# A nanobody against a halobacterial DUF7344 protein

The surface this nanobody covers is a patch of helices and neighbouring loops on a DUF7344 domain-containing protein from Halobacteria. Every structure and outcome here is a computed prediction, with no binding measurement behind it.

Target sequence: MSFNSPNEQKWAERWDQLFDVLSAEPRREIIISLRDAPPDQRVPLPDAAESPNQSMDSETLAIKLRHHHLPKLADVGYVHWESEPFCAQRGPNFAEAEFIVEKVFESIEEIPDSLLKNCRVLGELGADD

Starting nanobody (VHH): EVQLVESGGGVVQPGGSLRLSCAASGFKLRPYNMAWYRQAAGIERELIASITFAGITDYVDSVKGRFTISRDNSENTMYLQMNSLRAEDTGLYYCARLTYSKMTPVYWGQGTLVTVSS

Structure prediction before any mutation:
């Protein structure tokens, strides 16, 4: 019989870390940009973290990337990054984040409308009311 | 490994029709944005049609109303139906897999030749 063993607690904490990483749009955009690129390719920053849905200018975004988002992605092993040139690449645990992103994109027809509202890429943008 | 293989090109008279196919392998087509590009002799490749993973299409003005991009995710294949072909449509046609947000090409096929001549 099994109670919350140390390994089961580490499993739950790992999933919590995954969803915490995915809770911010710049971090999701970096993961998507790296998914889209060939596996060994570096992607330029802040460009790879920009999206049509955000209004933050590139200079402000770059500051937040350096001081918050990239350290958070690196701590869980999803992304390696460098300051000069400012770029990112897949880390050893990237497949964990990629898995969730792939499942979401594969299930587009099942996504509730409230999650699609104002999404330029998915259509049915907020200007259509 | 990601591969895109175009087919369906050929020689056709003006006003004729062709249907191009782009068979994808090494990845599932469904979560990706895709496009067709065209390259005439001596010119850079130009985007002619795109389709998002959600099925939203866009076209350059010169092909609107004549060309239709579509996708069949169960067959892992994208299509370009080309009607009312003109001499100006002659060129190599490439399919491409695009990035999510910026819709920029990352992987290319080898191309299929379309020749429109009388």
């Amino acid at each position: 019989m099994s109670f919350n063993s140390p390994n089961e607690q580490k499993w739950a904490e790992r999933w919590d870390q995954l969803f915490d990483v995915l809770s911010a749009e710049p971090r999701r955009e970096i993961i998507i940009s790296l998914r889209d690129a060939p596996p060994d390719q570096r992607v330029p920053l802040p460009d790879a973290a920009e999206s049509p849905n955000q209004s933050m200018d590139s200079e402000t975004l770059a500051i937040k990337l350096r001081h918050h988002h990239l350290p958070k992605l690196a701590d869980v092993g999803y992304v390696h990054w460098e300051s000069e040139p400012f770029c990112a690449q897949r880390g050893p645990n990237f497949a964990e984040a990629e898995f969730i992103v792939e499942k979401v994109f594969e299930s587009i027809e099942e996504i509730p409308d409230s999650l699609l509202k104002n999404c330029r890429v998915l259509g049915e943008l907020g200007a259509d009311d | 490994e990601v591969q895109l293989v175009e087919s369906g090109g050929g020689v056709v008279q003006p006003g004729g029709s062709l249907r191009l196919s782009c068979a994808a392998s090494g990845f599932k087509l469904r979560p990706y944005n895709m496009a067709w590009y065209r390259q005439a002799a001596g010119i850079e490749r130009e985007l002619i049609a795109s389709i998002t993973f959600a099925g939203i299409t866009d076209y350059v003005d010169s092909v609107k109303g004549r060309f239709t991009i579509s996708r069949d995710n169960s067959e892992n294949t994208m299509y370009l139906q080309m009607n009312s072909l003109r001499a100006e449509d002659t060129g190599l046609y490439y399919c491409a897999r695009l990035t999510y947000s910026k819709m920029t090409p990352v992987y290319w096929g080898q191309g299929t030749l379309v020749t429109v001549s009388s």

Residues are numbered sequentially along each chain, not by an antibody scheme. All mutations lie in the binder's recognition loops, CDR1 to CDR3. Each mutant is made from, and compared with, the working design, meaning the best so far.

## K102H

What happens when histidine replaces Lys102 in CDR3?

The mutation is predicted to be damaging. It exchanges a long, positive side chain for a mostly neutral ring, but neither version is placed reliably on the target, so no contact can be blamed. The start remains the working design.

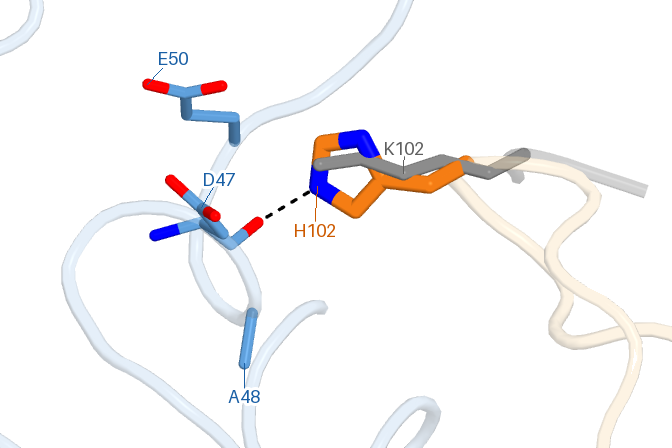
K102H near target Asp47, Ala48 and Glu50, with the old side chain gray, the new one orange and target residues blue. Only one of the repeated predictions is pictured each time, with dashes for its possible hydrogen bonds; the text counts only contacts that most of the models share.

## K28Y + I56L

How does the binder fare with tyrosine for Lys28 in CDR1 and leucine for Ile56 in CDR2?

Together they are predicted to be damaging, and neither is kept. One trades a charge for an aromatic ring and the other moves a branch point. With the binding geometry uncertain before and after, the cause stays open.

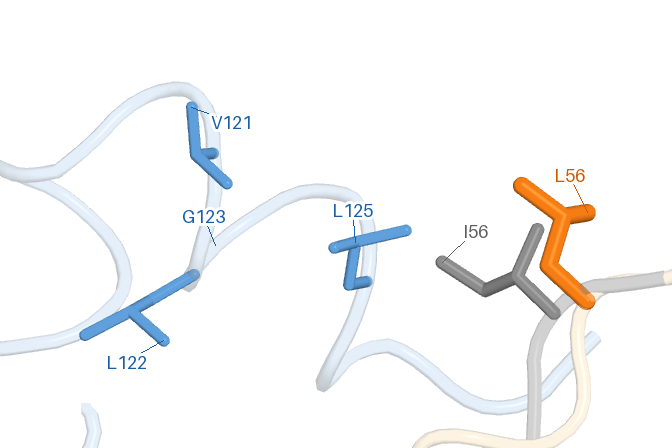
I56L beside target Val121, Leu122 and Leu125.

## T99K

What does lysine do in place of CDR3's Thr99?

The prediction is that it is damaging, so threonine stays. Lysine adds length and positive charge, but neither model shows dependably what this position touches.

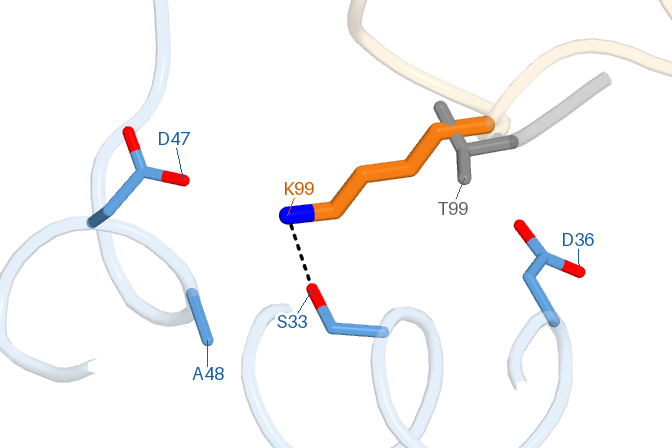
T99K with target Ser33, Asp36 and Asp47.

## Y32N + V106I

What if Tyr32 in CDR1 becomes asparagine and Val106 in CDR3 becomes isoleucine?

This mutant is predicted to be damaging and is set aside. One loop loses a ring while the other gains a little bulk, and the modelled complexes are too uncertain to say which matters.

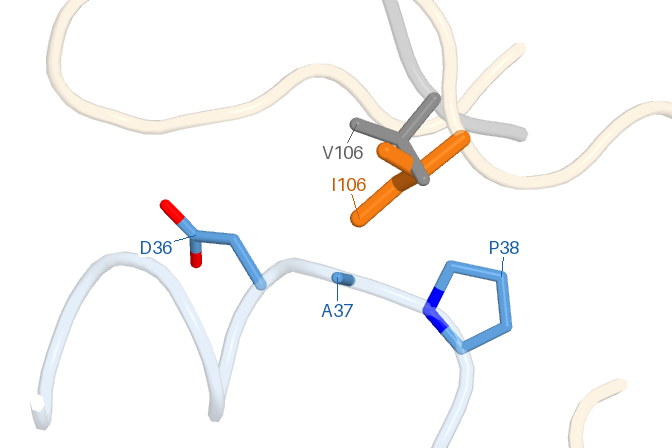
V106I near target Asp36, Ala37 and Pro38.

## Y32P

How does proline compare with Tyr32 in CDR1?

Proline is predicted to be damaging, and tyrosine is retained. Losing the aromatic ring or constraining the backbone could be responsible, though there are no trustworthy contacts to support either reading.

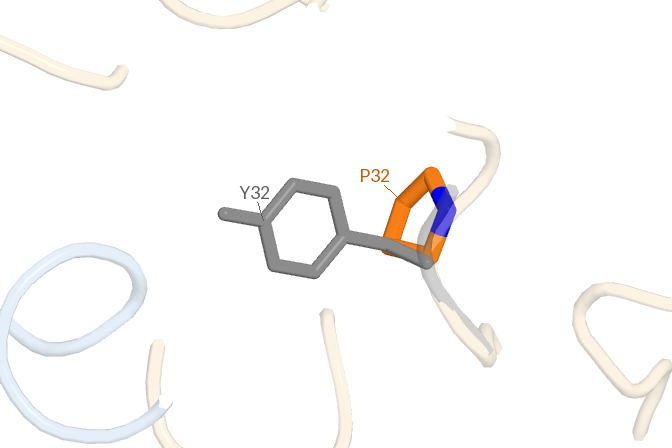
Y32P with the old binder laid onto the new pose, and no target residue close enough to draw.

## Y107M

What follows from exchanging Tyr107 in CDR3 for methionine?

A damaging effect is predicted, so the exchange is dropped. Methionine is flexible and lacks tyrosine's flat face and hydroxyl, but without a settled position for the binder, the result has no structural explanation.

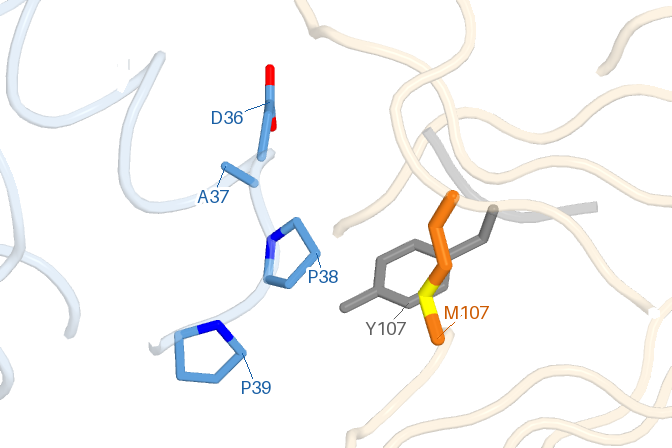
Y107M alongside target Asp36, Pro38 and Pro39.

## F53N

Does asparagine suit the place of Phe53 in CDR2?

It is predicted to be damaging, and the start is still the working design. A loss of hydrophobic surface may be the reason, although neither design docks convincingly enough to check.

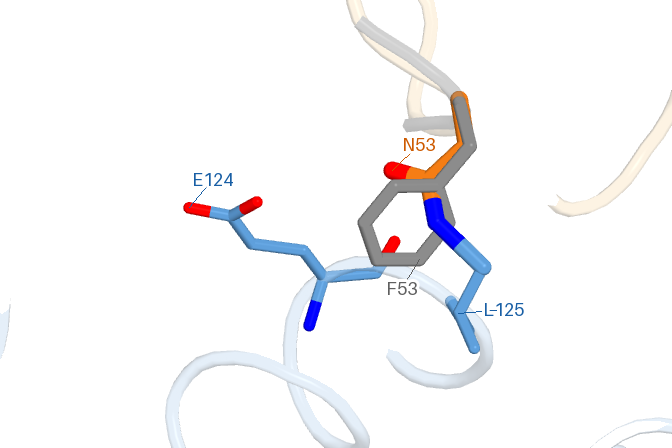
F53N near target Glu124 and Leu125, with the old binder laid onto the new pose.

## P31G

What happens when Pro31 in CDR1 becomes glycine?

The mutation is predicted to be strongly advantageous, and this mutant becomes the working design. The binder, previously without a reliable placement, now takes a defined position in which the backbone of Gly31 hydrogen-bonds to target Arg35.

Proline's ring restricts the shapes a backbone can adopt. A reasonable inference is that removing it lets CDR1 settle against the target helix bearing Arg35.

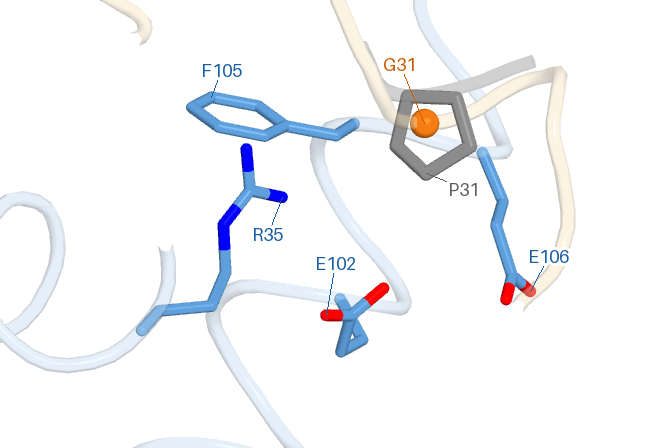
P31G with target Arg35, Glu102, Phe105 and Glu106.

## R30G + A54V

What comes of glycine for Arg30 in CDR1, together with valine for Ala54 in CDR2?

The pair is predicted to be damaging and is not carried forward. Arg30 forms a salt bridge with target Glu109, lies against target Glu106 and hydrogen-bonds to that residue's backbone. Glycine keeps no lasting contact. Meanwhile, position 54 switches from touching target Leu125 to target Ile108.

Taking a positive side chain away from two glutamates is a plausible cost, but the valine may contribute too.

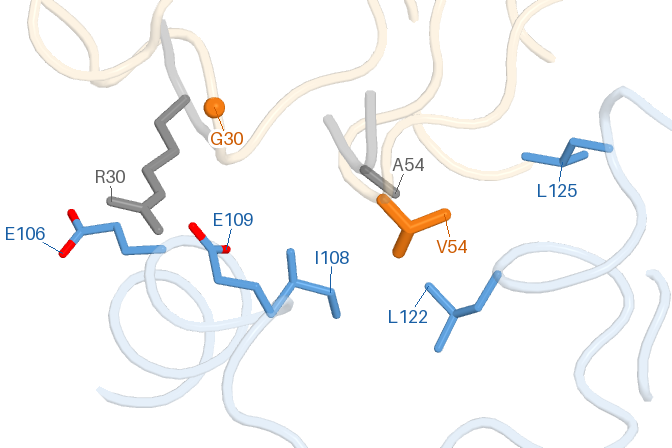
R30G + A54V among target Glu106, Ile108, Glu109 and Leu125.

## R30K + F53V

How do lysine for Arg30 in CDR1 and valine for Phe53 in CDR2 perform?

Predicted to be advantageous as a pair, both enter the working design. Lys30 preserves arginine's interactions with target Glu106 and Glu109, as befits another long, positive side chain. Val53 still meets target Phe105 and Ile108 but gives up phenylalanine's reach to Val121 and Leu122. The binder's Ile56 also loses touch with target Leu125.

These contacts do not explain the gain, and neither mutation can be credited alone.

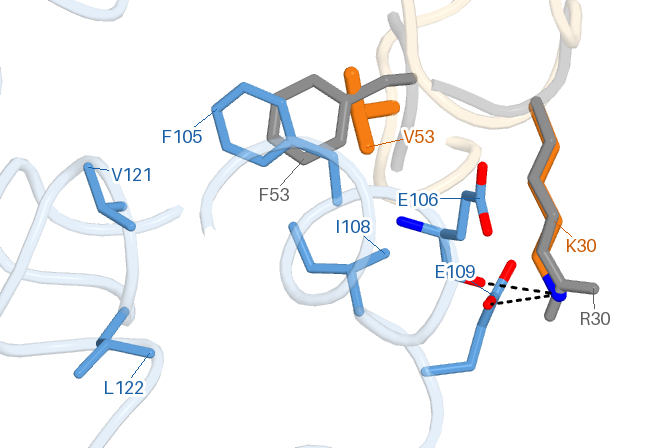
R30K + F53V with target Phe105, Glu106, Ile108, Glu109, Val121 and Leu122.

## K28T

What is the effect of threonine in place of Lys28 in CDR1?

Threonine is predicted to be tolerated, with essentially no change, so the working design keeps lysine. Both residues rest against target Glu106, but a hydrogen bond replaces the salt bridge. The mutation also removes a positive charge from beside target Lys103, so lost attraction and relieved repulsion may roughly cancel.

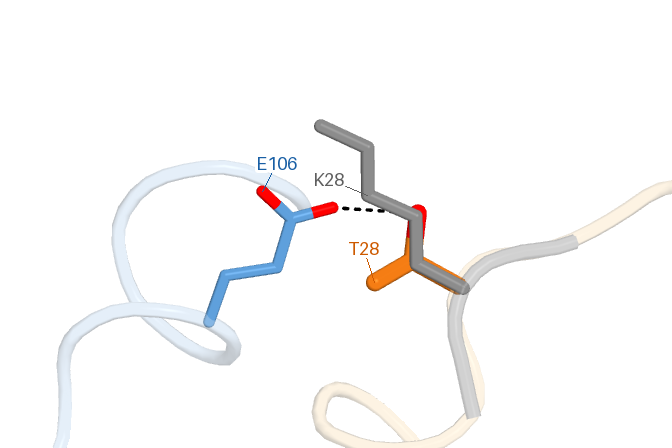
K28T beside target Glu106.

## T99I + Y100D

What if CDR3 takes isoleucine for Thr99 and aspartate for Tyr100?

This combination is predicted to be severely damaging and is discarded. Ile99 extends threonine's contact with target Asp36 to Ser33 and Ala37. Asp100 keeps the backbone hydrogen bond to target Asp36, but loses tyrosine's packing against target Ile32 and Phe105 and brings a negative charge near target Glu29. The binder shifts: its Tyr32 now touches target Asp36, and its Lys102 loses a salt bridge with target Asp47.

An acid seems ill suited to a hydrophobic spot with an acidic rim, although Ile99 may share the blame.

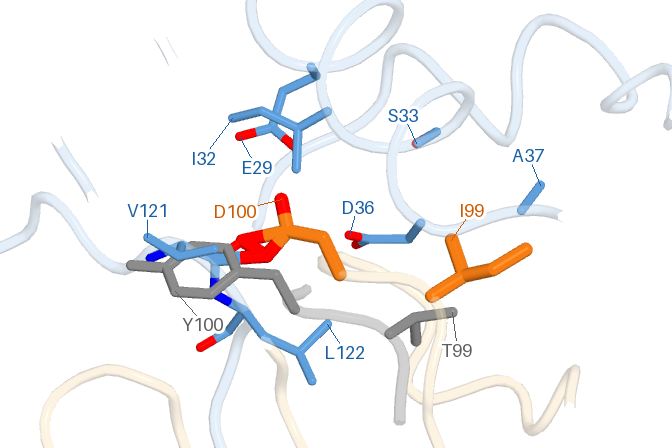
T99I + Y100D among target Glu29, Ile32, Ser33, Asp36 and Ala37.

## Y100F

How does phenylalanine compare with Tyr100 in CDR3?

The two come out about level: the mutation is predicted to be tolerated, and tyrosine stays. Phe100 retains the packing against target Ile32 and Phe105 and the backbone hydrogen bond to Asp36. It also reaches target Val121 and Leu122, while the binder's Val53 parts from target Phe105. This suggests that the ring matters more here than the hydroxyl.

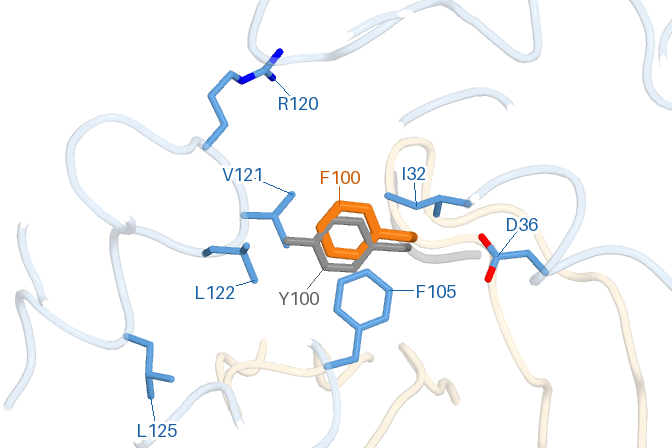
Y100F with target Ile32, Asp36, Phe105, Val121 and Leu122.

## Y32A + R97F

What results from alanine for Tyr32 in CDR1 and phenylalanine for Arg97 in CDR3?

A severely damaging effect is predicted, and the working design is unchanged. Beforehand, Tyr32 leans on target Arg35 and hydrogen-bonds to target Glu102, while Arg97 hydrogen-bonds to the backbone of target Asp36. Afterwards, the binder can no longer be placed with confidence.

Neither new side chain can make those hydrogen bonds, which may explain the result, but their separate costs are unknown.

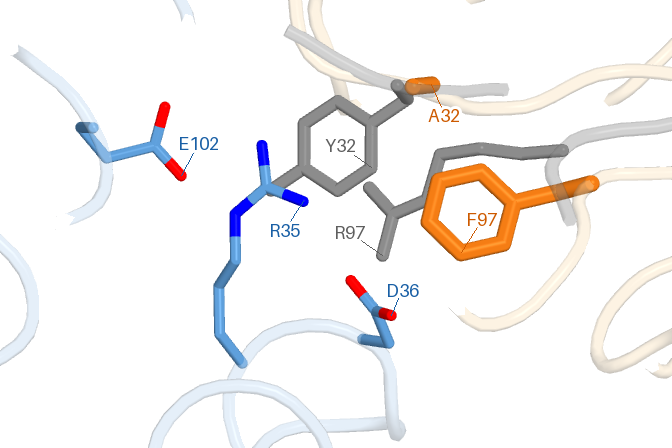
Y32A + R97F near target Arg35, Asp36 and Glu102.

## G31I + Y32H

How does CDR1 respond to isoleucine for Gly31 and histidine for Tyr32?

The pair is predicted to be tolerated, making little difference, and is not adopted. Ile31 keeps the backbone hydrogen bond to target Arg35 and adds packing against target Glu102, Phe105 and Glu106. His32 only grazes target Arg35 and Asp36, and tyrosine's hydrogen bond to Glu102 is gone.

A gain at one position may offset a loss at the other. Since isoleucine fits here, glycine's earlier benefit probably owes more to the removal of proline than to small size.

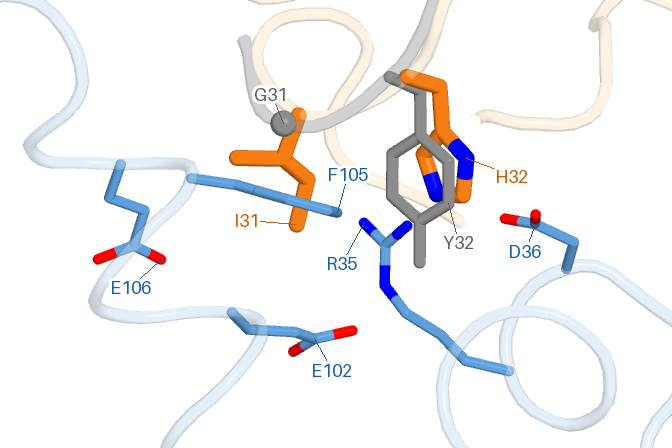
G31I + Y32H with target Arg35, Asp36, Glu102, Phe105 and Glu106.

## K28T + S101R

What happens when threonine for Lys28 in CDR1 is joined by arginine for Ser101 in CDR3?

This mutant is predicted to be advantageous and becomes the working design. Thr28 again trades the salt bridge with target Glu106 for a hydrogen bond. Where Ser101 hydrogen-bonds to target Glu29, Arg101 forms salt bridges with target Glu29 and Glu124, lies against Pro52 and hydrogen-bonds to the backbone of Arg120. The binder's Ala54 also picks up contact with target Leu125.

Because K28T alone is neutral in the same background, S101R probably supplies the gain, its long, positive side chain linking acids on a target helix and loop.

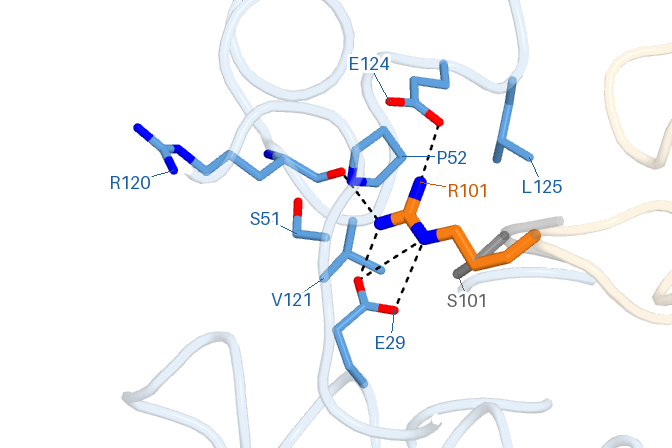
S101R among target Glu29, Pro52, Arg120 and Glu124.

## P31G + R30K + F53V + K28T + S101R

The best design overall carries these five mutations. Together they are predicted to be strongly advantageous over the start, and the modelled interface is moderately confident.

Final sequence: EVQLVESGGGVVQPGGSLRLSCAASGFTLKGYNMAWYRQAAGIERELIASITVAGITDYVDSVKGRFTISRDNSENTMYLQMNSLRAEDTGLYYCARLTYRKMTPVYWGQGTLVTVSS

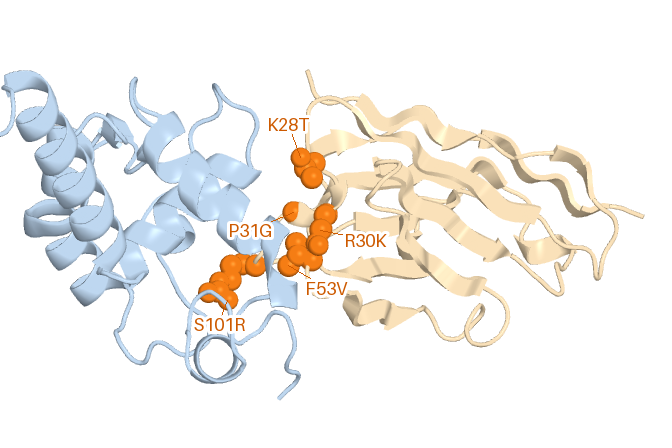
The whole final complex, with the target pale blue, the binder pale orange and side chains that differ from the start as orange spheres.

## What this target wants from a binder

The predictions favor long, positive side chains facing the target's acids: lysine or arginine at binder position 30 for Glu109, arginine at 101 for Glu29 and Glu124, and lysine at 102 for Asp47. Placement matters, since the charge is dispensable at position 28, near target Lys103, and lysine at 99 fares poorly in the starting design.

They also favor an aromatic ring at binder position 100, against target Ile32 and Phe105, and a residue other than proline at 31, whose backbone bonds to target Arg35. The binder's Tyr32 and Arg97 supply hydrogen bonds to target Glu102 and Asp36 respectively. Further packing comes from binder Ala54 against target Leu125, and from binder Val106 and Tyr107 against target Pro38. Position 53 appears to prefer a hydrophobic residue, though valine suffices alongside Lys30.

The models argue against proline at binder positions 31 or 32. On the evidence of paired mutations, they also disfavor an acid at 100, removing the side chain at 30, and giving up Tyr32 and Arg97 together.